Engineer: The surface this binder covers on large ribosomal subunit protein uL16, from Chlorobaculum tepidum, spans a helix and nearby strands and loops.

The target is: MLMPKRVQYRKTQRGRMKGNAQRGTAVTFGSFGLKAMEPAWITSRQIEAARIAMNRYMKRDGKIWIRIFPDKPVSKKPAETRMGSGKGSPEFWVAVVKPGRVMFEADGVPREVAVEAFRLAAKKLPIKTKFIVRPDYEG

The starting minibinder, 86 residues long, is: EEDEEEDEEEDERRLNVLDEAVRRARAFAGRGRMSRAELLREYRRIFREAAREMDLDPETMEQWVRAMVAGVLRLMREHPEDFPPQ

Predicted starting complex, target first:
């Protein structure tokens, strides 16, 4: 019988999500960024909802960069539990983030506008976030 | 003037575009009558259409499509029983 799956599974899965992000941790394209402070799977729907919230508030006056991309498909049902449809359940897609990962960047608006835009975006995300500013921003 | 009602309808439409694209890609994969290369080509086409409807800029559109297709490739490797034989 497999070991206590939870222990071995947690060790393996925690290793993939544990720790801080190694890439995408600095504001690179704009002046402002929204950083993840917890590990999570962020769905493509959540990413789009956050983008919509920021675009609506900024009314296309600035520019937004999306720094995370949903490259992990997730299935809801194993094959043996797929009943009725025979096609399986709907799938959704996630981006895996670690603490420190910059998820969005913005520019072309005043800092106060970016702070509020990111606050609205953060309400659509399942984790705590932090507003950050490019080190050479003057203002 | 209730711009808020129009905004809510637009939001739902945009979110539905992505959900519909995922559903279409899933249904297409279930046909099982084409090569993996043909299947990947259709996944790319479907996701690109969805990204266009979401009004993403060209660079972001390509990054999303590339990422989602890469995910399909990974799923093919991890769950070959759900895809055509090689």
């Amino acid at each position: 019988m497999l070991m206590p799956k939870r222990v071995q599974y947690r060790k393996t899965q925690r290793g993939r999500m544990k720790g801080n992000a190694q890439r995408g941790t600095a504001v690179t394209f704009g002046s402002f960024g929204l950083k993840a402070m917890e590990p999570a799977w962020i769905t493509s729907r959540q990413i789009e909802a956050a983008r919509i919230a920021m675009n609506r508030y900024m009314k296309r006056d600035g520019k937004i960069w999306i720094r995370i991309f949903p490259d992990k498909p997730v299935s809801k049902k194993p094959a043996e539990t797929r009943m009725g449809s025979g096609k399986g359940s709907p799938e959704f897609w996630v981006a895996v983030v670690k603490p420190g990962r910059v998820m969005f960047e913005a520019d072309g608006v005043p800092r106060e506008v970016a702070v509020e835009a990111f606050r609205l975006a953060a309400k659509k995300l399942p984790i705590k976030t932090k507003f950050i500013v490019r080190p050479d921003y003057e203002g | 003037e209730e711009d808020e009602e129009e905004d809510e309808e637009e939001d739902e439409r945009r979110l539905n575009v992505l959900d519909e694209a995922v559903r279409r890609a899933r249904a297409f994969a279930g046909r099982g009558r084409m090569s993996r290369a043909e299947l990947l080509r259709e996944y790319r086409r479907i996701f690109r259409e969805a990204a266009r409807e979401m009004d993403l800029d060209p660079e972001t559109m390509e990054q999303w499509v590339r990422a989602m297709v890469a995910g399909v490739l990974r799923l093919m490797r991890e769950h070959p029983e759900d895809f055509p034989p090689q």

Analyst: That surface mixes charged side chains with aromatic and aliphatic ones. Every structure and binding outcome here is a computational estimate, and none has been measured.

Engineer: Does D7->E in the binder's first helix, with A67->W and G71->R in its third, make a better binder?

Analyst: No, it is predicted to be worse. Binder D7 forms a salt bridge with target R56, while A67 rests against target F69 and D71. The variant has no reliable pose. Two bulky side chains replacing tiny ones may crowd the interface, but no replacement is isolated.

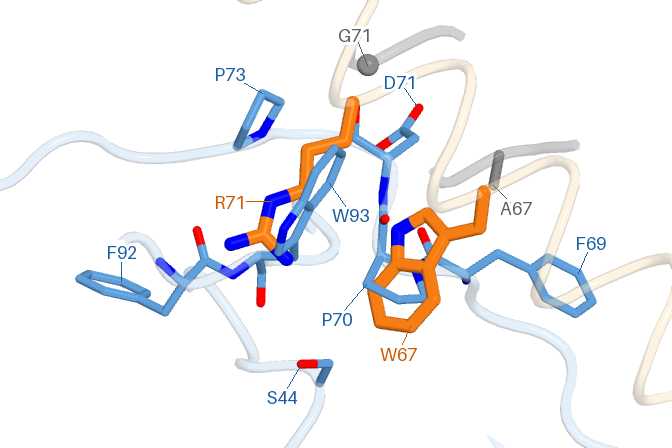
Binder A67->W and G71->R are overlaid on the earlier pose near target F69, D71 and W93, with old side chains gray, new ones orange and target residues blue. Each close-up shows one of several predicted models, with close polar atoms joined by dashes; some don't hold up in repeat predictions, and the text doesn't count them.

Engineer: I only have budget for improvements. Does R26->N in the first helix, with W64->F in the third, qualify?

Analyst: It doesn't; predicted binding goes down. Binder R26 pairs with target E91, and W64 lies against target S44, I47, F69 and P70. The variant cannot be placed with confidence, and either the lost charge or the smaller ring could be responsible.

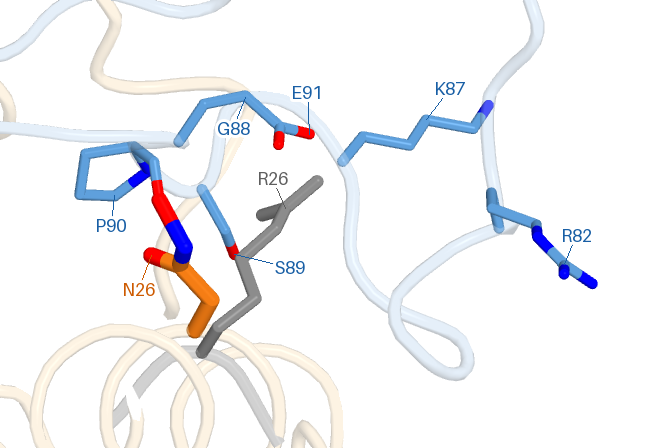
Binder R26->N is shown near target S89, P90 and E91.

Engineer: Is R26->K with W64->F a stronger binder than the incumbent, our best design so far?

Analyst: No, it is modelled as weaker, with an uncertain pose. Lysine keeps a positive charge for target E91, so charge alone does not rescue this pair. Suspicion falls on the shared W64->F, though lysine's shorter reach could also matter.

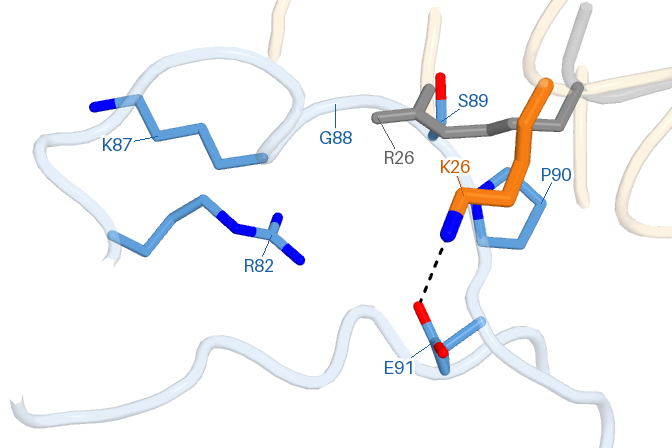
Binder R26->K is shown near target K87, S89 and E91.

Engineer: Tag M54->K in the second helix, with R74->Q in the third: better, worse or tie.

Analyst: Worse, by prediction. Binder M54 touches target E48 and hydrogen bonds through its backbone to target R51, while binder R74 bonds to the backbone of target D71. No dependable pose emerges. Lysine might be repelled by R51, or glutamine might fall short of D71.

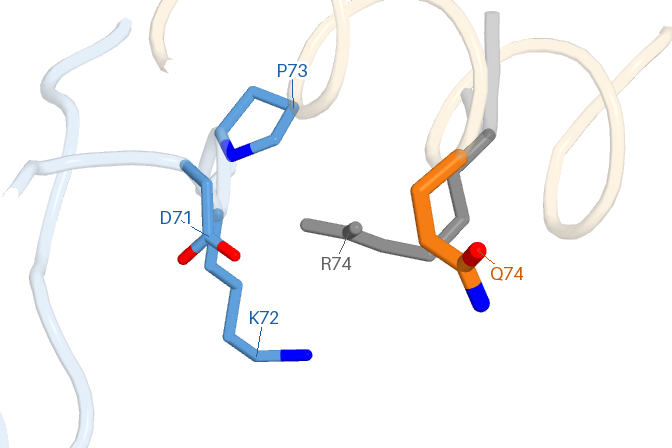
Binder R74->Q is overlaid on the earlier pose beside target D71, K72 and P73.

Engineer: What's the likely effect of W64->Y alone?

Analyst: Likely a gain in binding, and this design becomes the incumbent. Tyrosine keeps tryptophan's contacts with target F69 and P70 but gives up S44 and I47. An aromatic ring suits those phenylalanine and proline neighbours, although the contacts don't explain the gain.

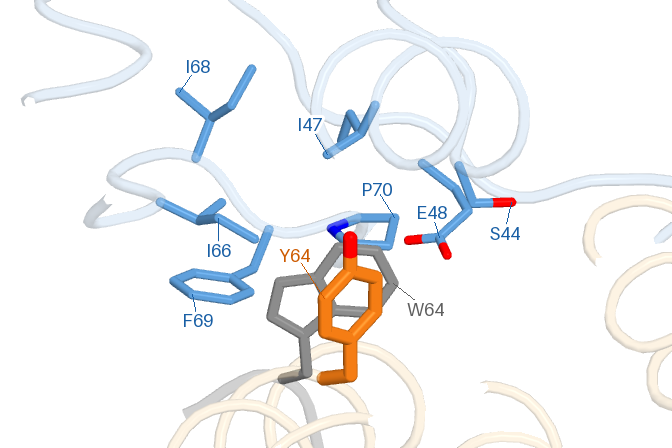
Binder W64->Y is shown among target S44, I47, F69 and P70.

Engineer: Does R26->N, with Q63->M in the third helix, improve on that?

Analyst: No, the prediction is far worse. In the incumbent, binder R26 touches target S89 and pairs with E91, while binder Q63 leans on target F69. The variant has no trustworthy pose, and this design cannot separate the two effects.

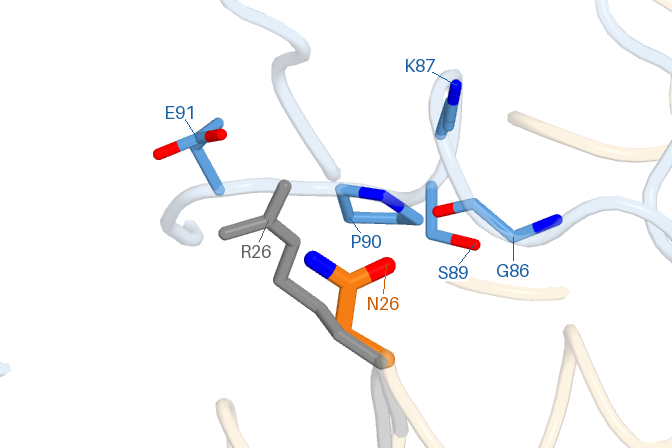
Binder R26->N is overlaid on the earlier pose near target S89, P90 and E91.

Engineer: Does R26->N by itself earn a place in my budget?

Analyst: It doesn't; computed binding drops sharply, and the pose is unresolved. Asparagine is short and neutral, so losing the salt bridge to target E91 is a plausible cause.

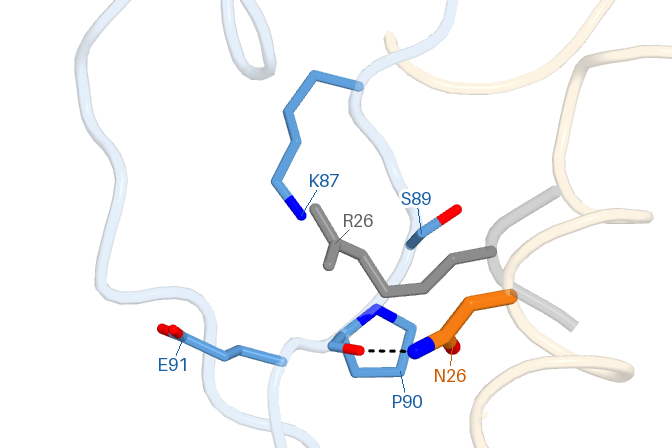
Binder R26->N is shown beside target K87, S89, P90 and E91.

Engineer: Is A70->D in the third helix, with D82->R in the loop after it, stronger than the incumbent?

Analyst: Yes, it is predicted to be stronger, and both replacements carry forward. Neither position holds a steady target contact before or after, though binder D82 grazes target R82 and M83. Elsewhere, binder L15 gains contact with target I52. The benefit may be indirect, and neither replacement can claim it alone.

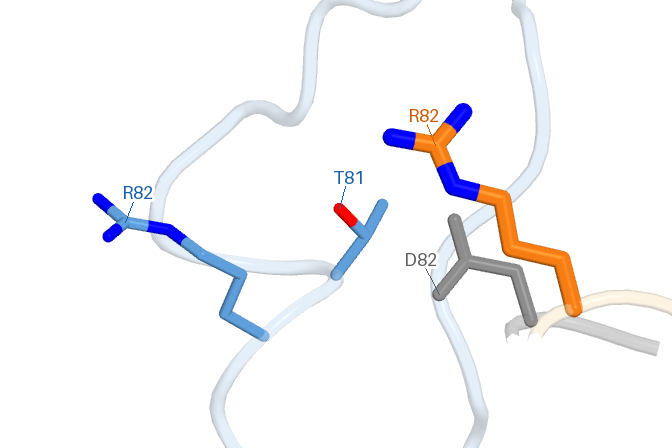
Binder D82->R is shown near target T81 and R82.

Engineer: How would you tag the binder with Q63->M, Y64->F and R82->A together?

Analyst: Worse, by a large predicted margin. Binder Q63 and Y64 both meet target F69, Y64 also meets P70, and binder R82 has no lasting partner. The replacements all remove polar groups, but without a credible new pose, the contacts cannot say which change hurts.

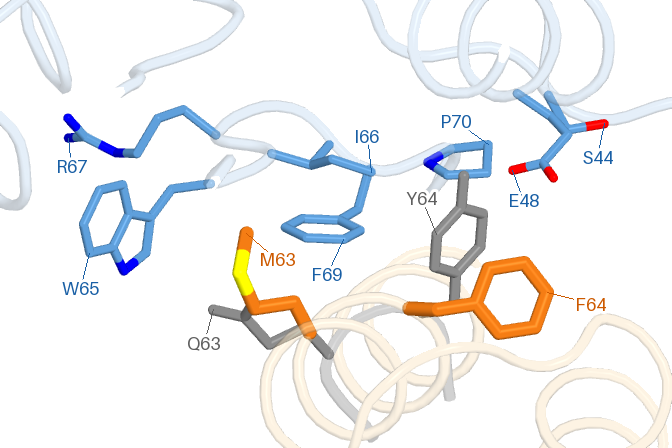
Binder Y64->F and Q63->M are overlaid on the earlier pose near target I66, F69 and P70.

Engineer: What should I expect from Q63->M alone?

Analyst: Likely a large loss in binding. Methionine looks like a reasonable partner for target F69, which the glutamine touches, yet the variant finds no convincing placement. The contacts don't account for this.

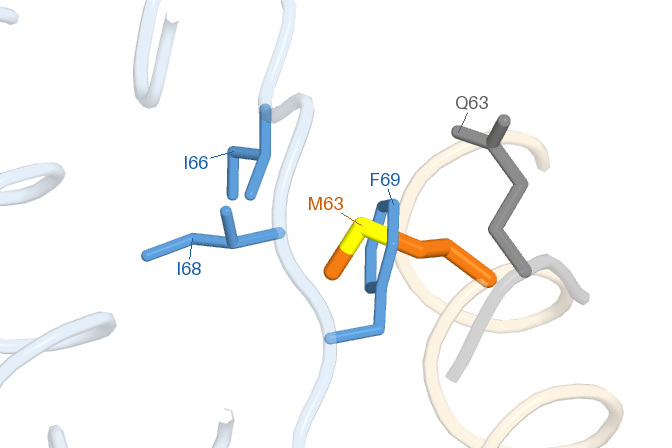
Binder Q63->M is overlaid on the earlier pose beside target I66, I68 and F69.

Engineer: Does D11->Q, in the first helix, make a better binder?

Analyst: No, a far worse one in the predictions, with no reliable pose. Binder D11 forms a salt bridge with target R56. Glutamine can hydrogen bond but is neutral, which suggests that the negative charge matters.

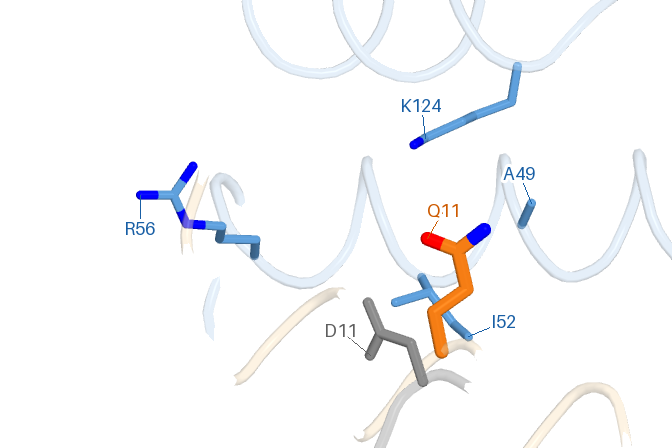
Binder D11->Q is shown near target A49, I52 and R56.

Engineer: Would D11->P qualify for the budget?

Analyst: It wouldn't; expected binding falls steeply, and the placement is again uncertain. Proline also removes the charge facing target R56 and may distort the helix, though the glutamine result suggests that losing the acid is enough.

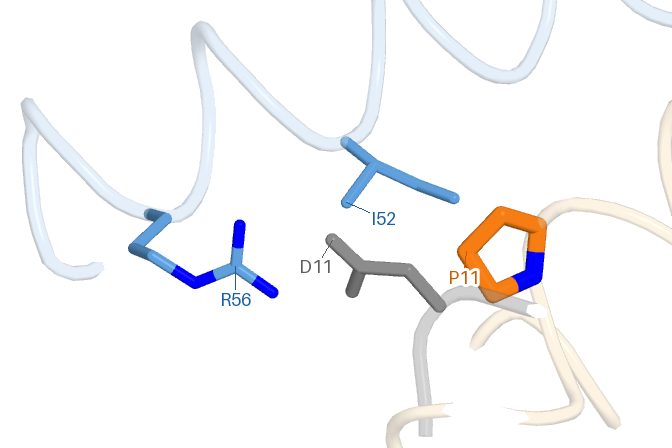
Binder D11->P is overlaid on the earlier pose near target I52 and R56.

Engineer: Is the design with M54->G, Q63->M and Y64->F stronger than the incumbent?

Analyst: Yes, far stronger as modelled, and all three replacements are kept. Glycine gives up methionine's contacts with target E48 and R51, and the pose shifts. Binder M63 now reaches target I66 and P70 as well as F69. Binder F64 leaves F69, keeps P70 and adds target S44, I47 and E48. Binder D57 takes over from L56 against target R51, while binder L15 and L18 lose target I52 and S44, respectively.

The same replacements at 63 and 64 fare badly alongside R82->A, with M54 still present. Removing that side chain may let both settle against the hydrophobic patch, but no design isolates M54->G.

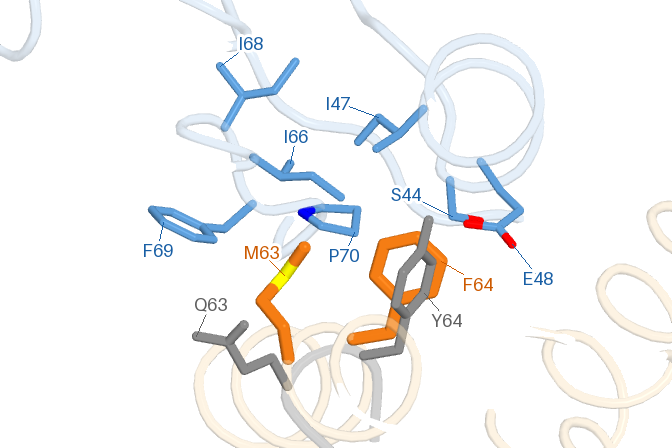
Binder Y64->F and Q63->M are shown among target S44, I47, E48, I66, F69 and P70.

Engineer: Better, worse or tie for L18->D, in the first helix?

Analyst: Worse, and the predicted loss is large. Binder L18 lies against target E48, and the variant has no dependable pose. Aspartate probably sacrifices that packing while bringing two negative charges together.

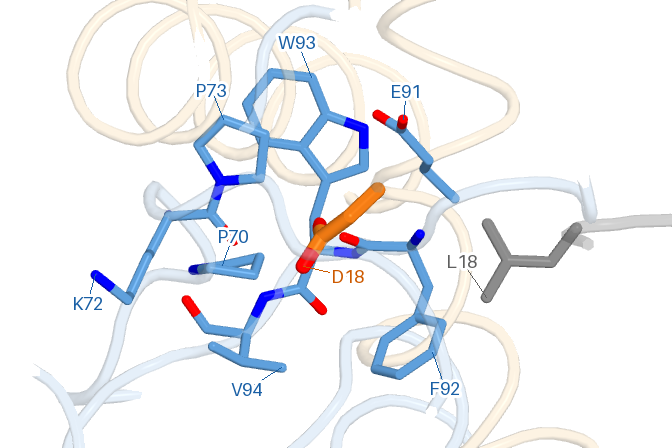
Binder L18->D is overlaid on the earlier pose, with target P70, P73, F92 and W93 drawn.

Engineer: What's the likely effect of R26->K, M63->L and R82->D in the binder?

Analyst: Likely no real change, so the incumbent stays. Binder K26 keeps target P73 and the E91 salt bridge, loses W93 and gains a hydrogen bond to S75. Binder L63 retains only target F69, and position 82 still lacks a steady partner. Binder T60 and L75 pick up target R51 and P73, respectively, so gains and losses may cancel.

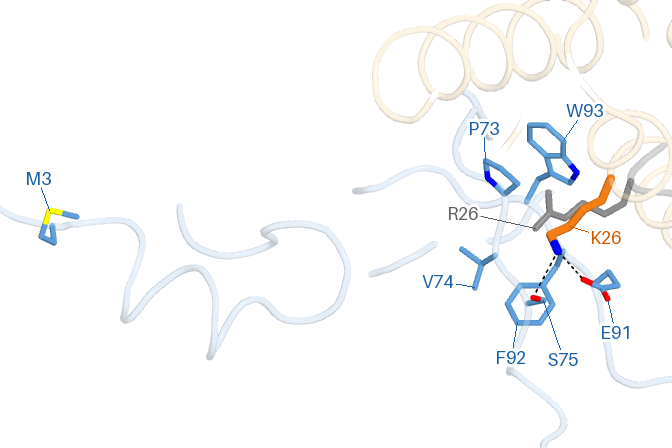
Binder R26->K is shown near target P73, S75, E91 and W93.

Engineer: Does G30->V in the first helix, with T60->D and M63->F in the third, make a better binder?

Analyst: No, it is computed to be worse. Binder position 30 has no steady contact either way, and F63 keeps methionine's partners. Binder D60 gains a salt bridge to target R51 but loses threonine's contact with I66 and sits close to the negative E48. Binder R26 also loses target W93, and A67 loses target D71. Repulsion and lost packing may outweigh the new attraction, though the blame cannot be assigned.

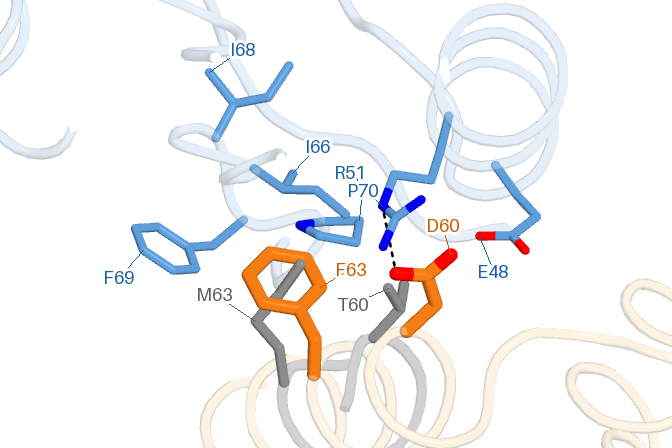
Binder M63->F and T60->D are shown near target E48, R51, I66 and F69.

Engineer: Does D19->W, in the first helix, merit any budget?

Analyst: It doesn't; predicted binding goes far down. Binder D19 lies against target R45 and forms a salt bridge with it, whereas tryptophan touches target P90 instead. That contact seems a poor substitute for the charge pair.

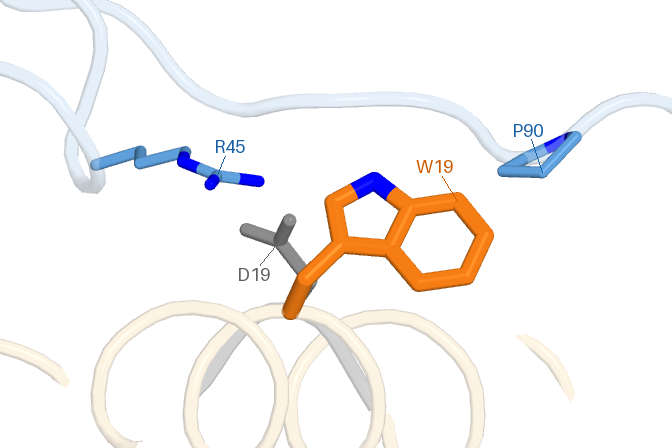
Binder D19->W is shown with target R45 and P90.

Engineer: Is R23->A, in the same helix, stronger than the incumbent?

Analyst: No, it is predicted to be equivalent and is not kept. Neither side chain has a steady hold on the target, which may explain the tolerance. Binder R26 loses contact with target P73 at no evident cost.

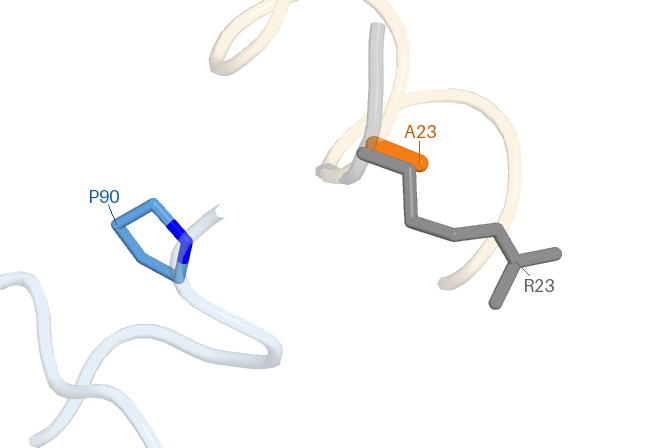
Binder R23->A is shown near target P90.

Engineer: Which tag goes on L15->V, also in the first helix?

Analyst: Worse, by a wide computed margin. Binder L15 nestles against target R45, E48 and A49, and the variant cannot be reliably positioned. Valine is shorter and less favorable in helices, so either reach or helix stability could suffer.

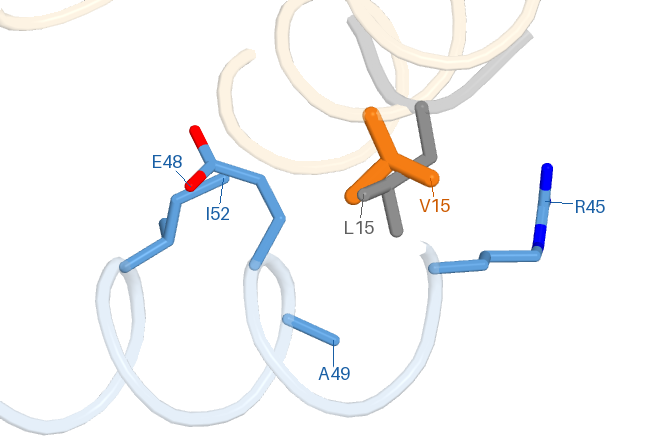
Binder L15->V is shown beside target R45, E48, A49 and I52.

Engineer: Which design comes out best overall?

Analyst: The one carrying M54->G, Q63->M, W64->F, A70->D and D82->R relative to the start, which it is predicted to far outperform. Its modelled interface is a confident one.

Its sequence is: EEDEEEDEEEDERRLNVLDEAVRRARAFAGRGRMSRAELLREYRRIFREAAREGDLDPETMEMFVRAMVDGVLRLMREHPERFPPQ

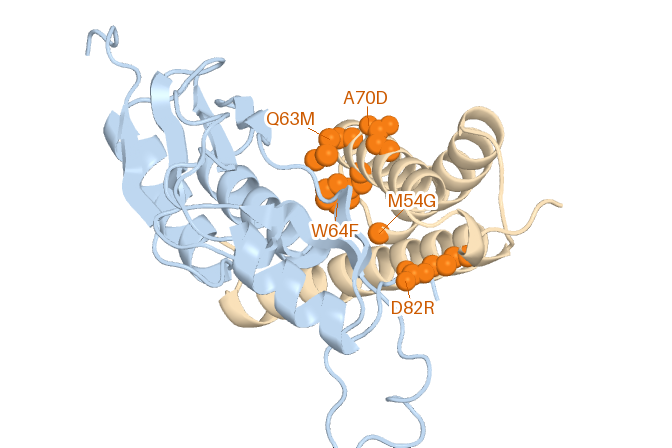
The whole final complex shows the target in pale blue and the binder in pale orange, with side chains that differ from the start as orange spheres.

Engineer: So what does this target want from a binder?

Analyst: The predictions favor hydrophobic packing bordered by complementary charges. On the binder's first helix, that means acids at 7 and 11 facing target R56, acids at 12 and 19 facing target R45, and a long positive side chain at 26 for target E91. Leucines at binder 15 and 18 fit against the target helix around E48.

On the third helix, they favor methionine at 63 and phenylalanine at 64 over target I47, I66, F69 and P70, a pairing that succeeds here only alongside glycine at binder 54. Binder V22 and M68 cover target W93, the small A67 sits against target F69 and P70, and binder R74 pairs with target D71.

They disfavor removing the charges at binder 11, 19 or 26, shortening L15, or placing an acid at 18. Bulk at 67 and 71 and an acid at 60 are also suspect, though they appear only in combinations. Replacements at 54, 63 and 64 are best judged together, since a side chain that hurts in one setting can belong to the best design in another.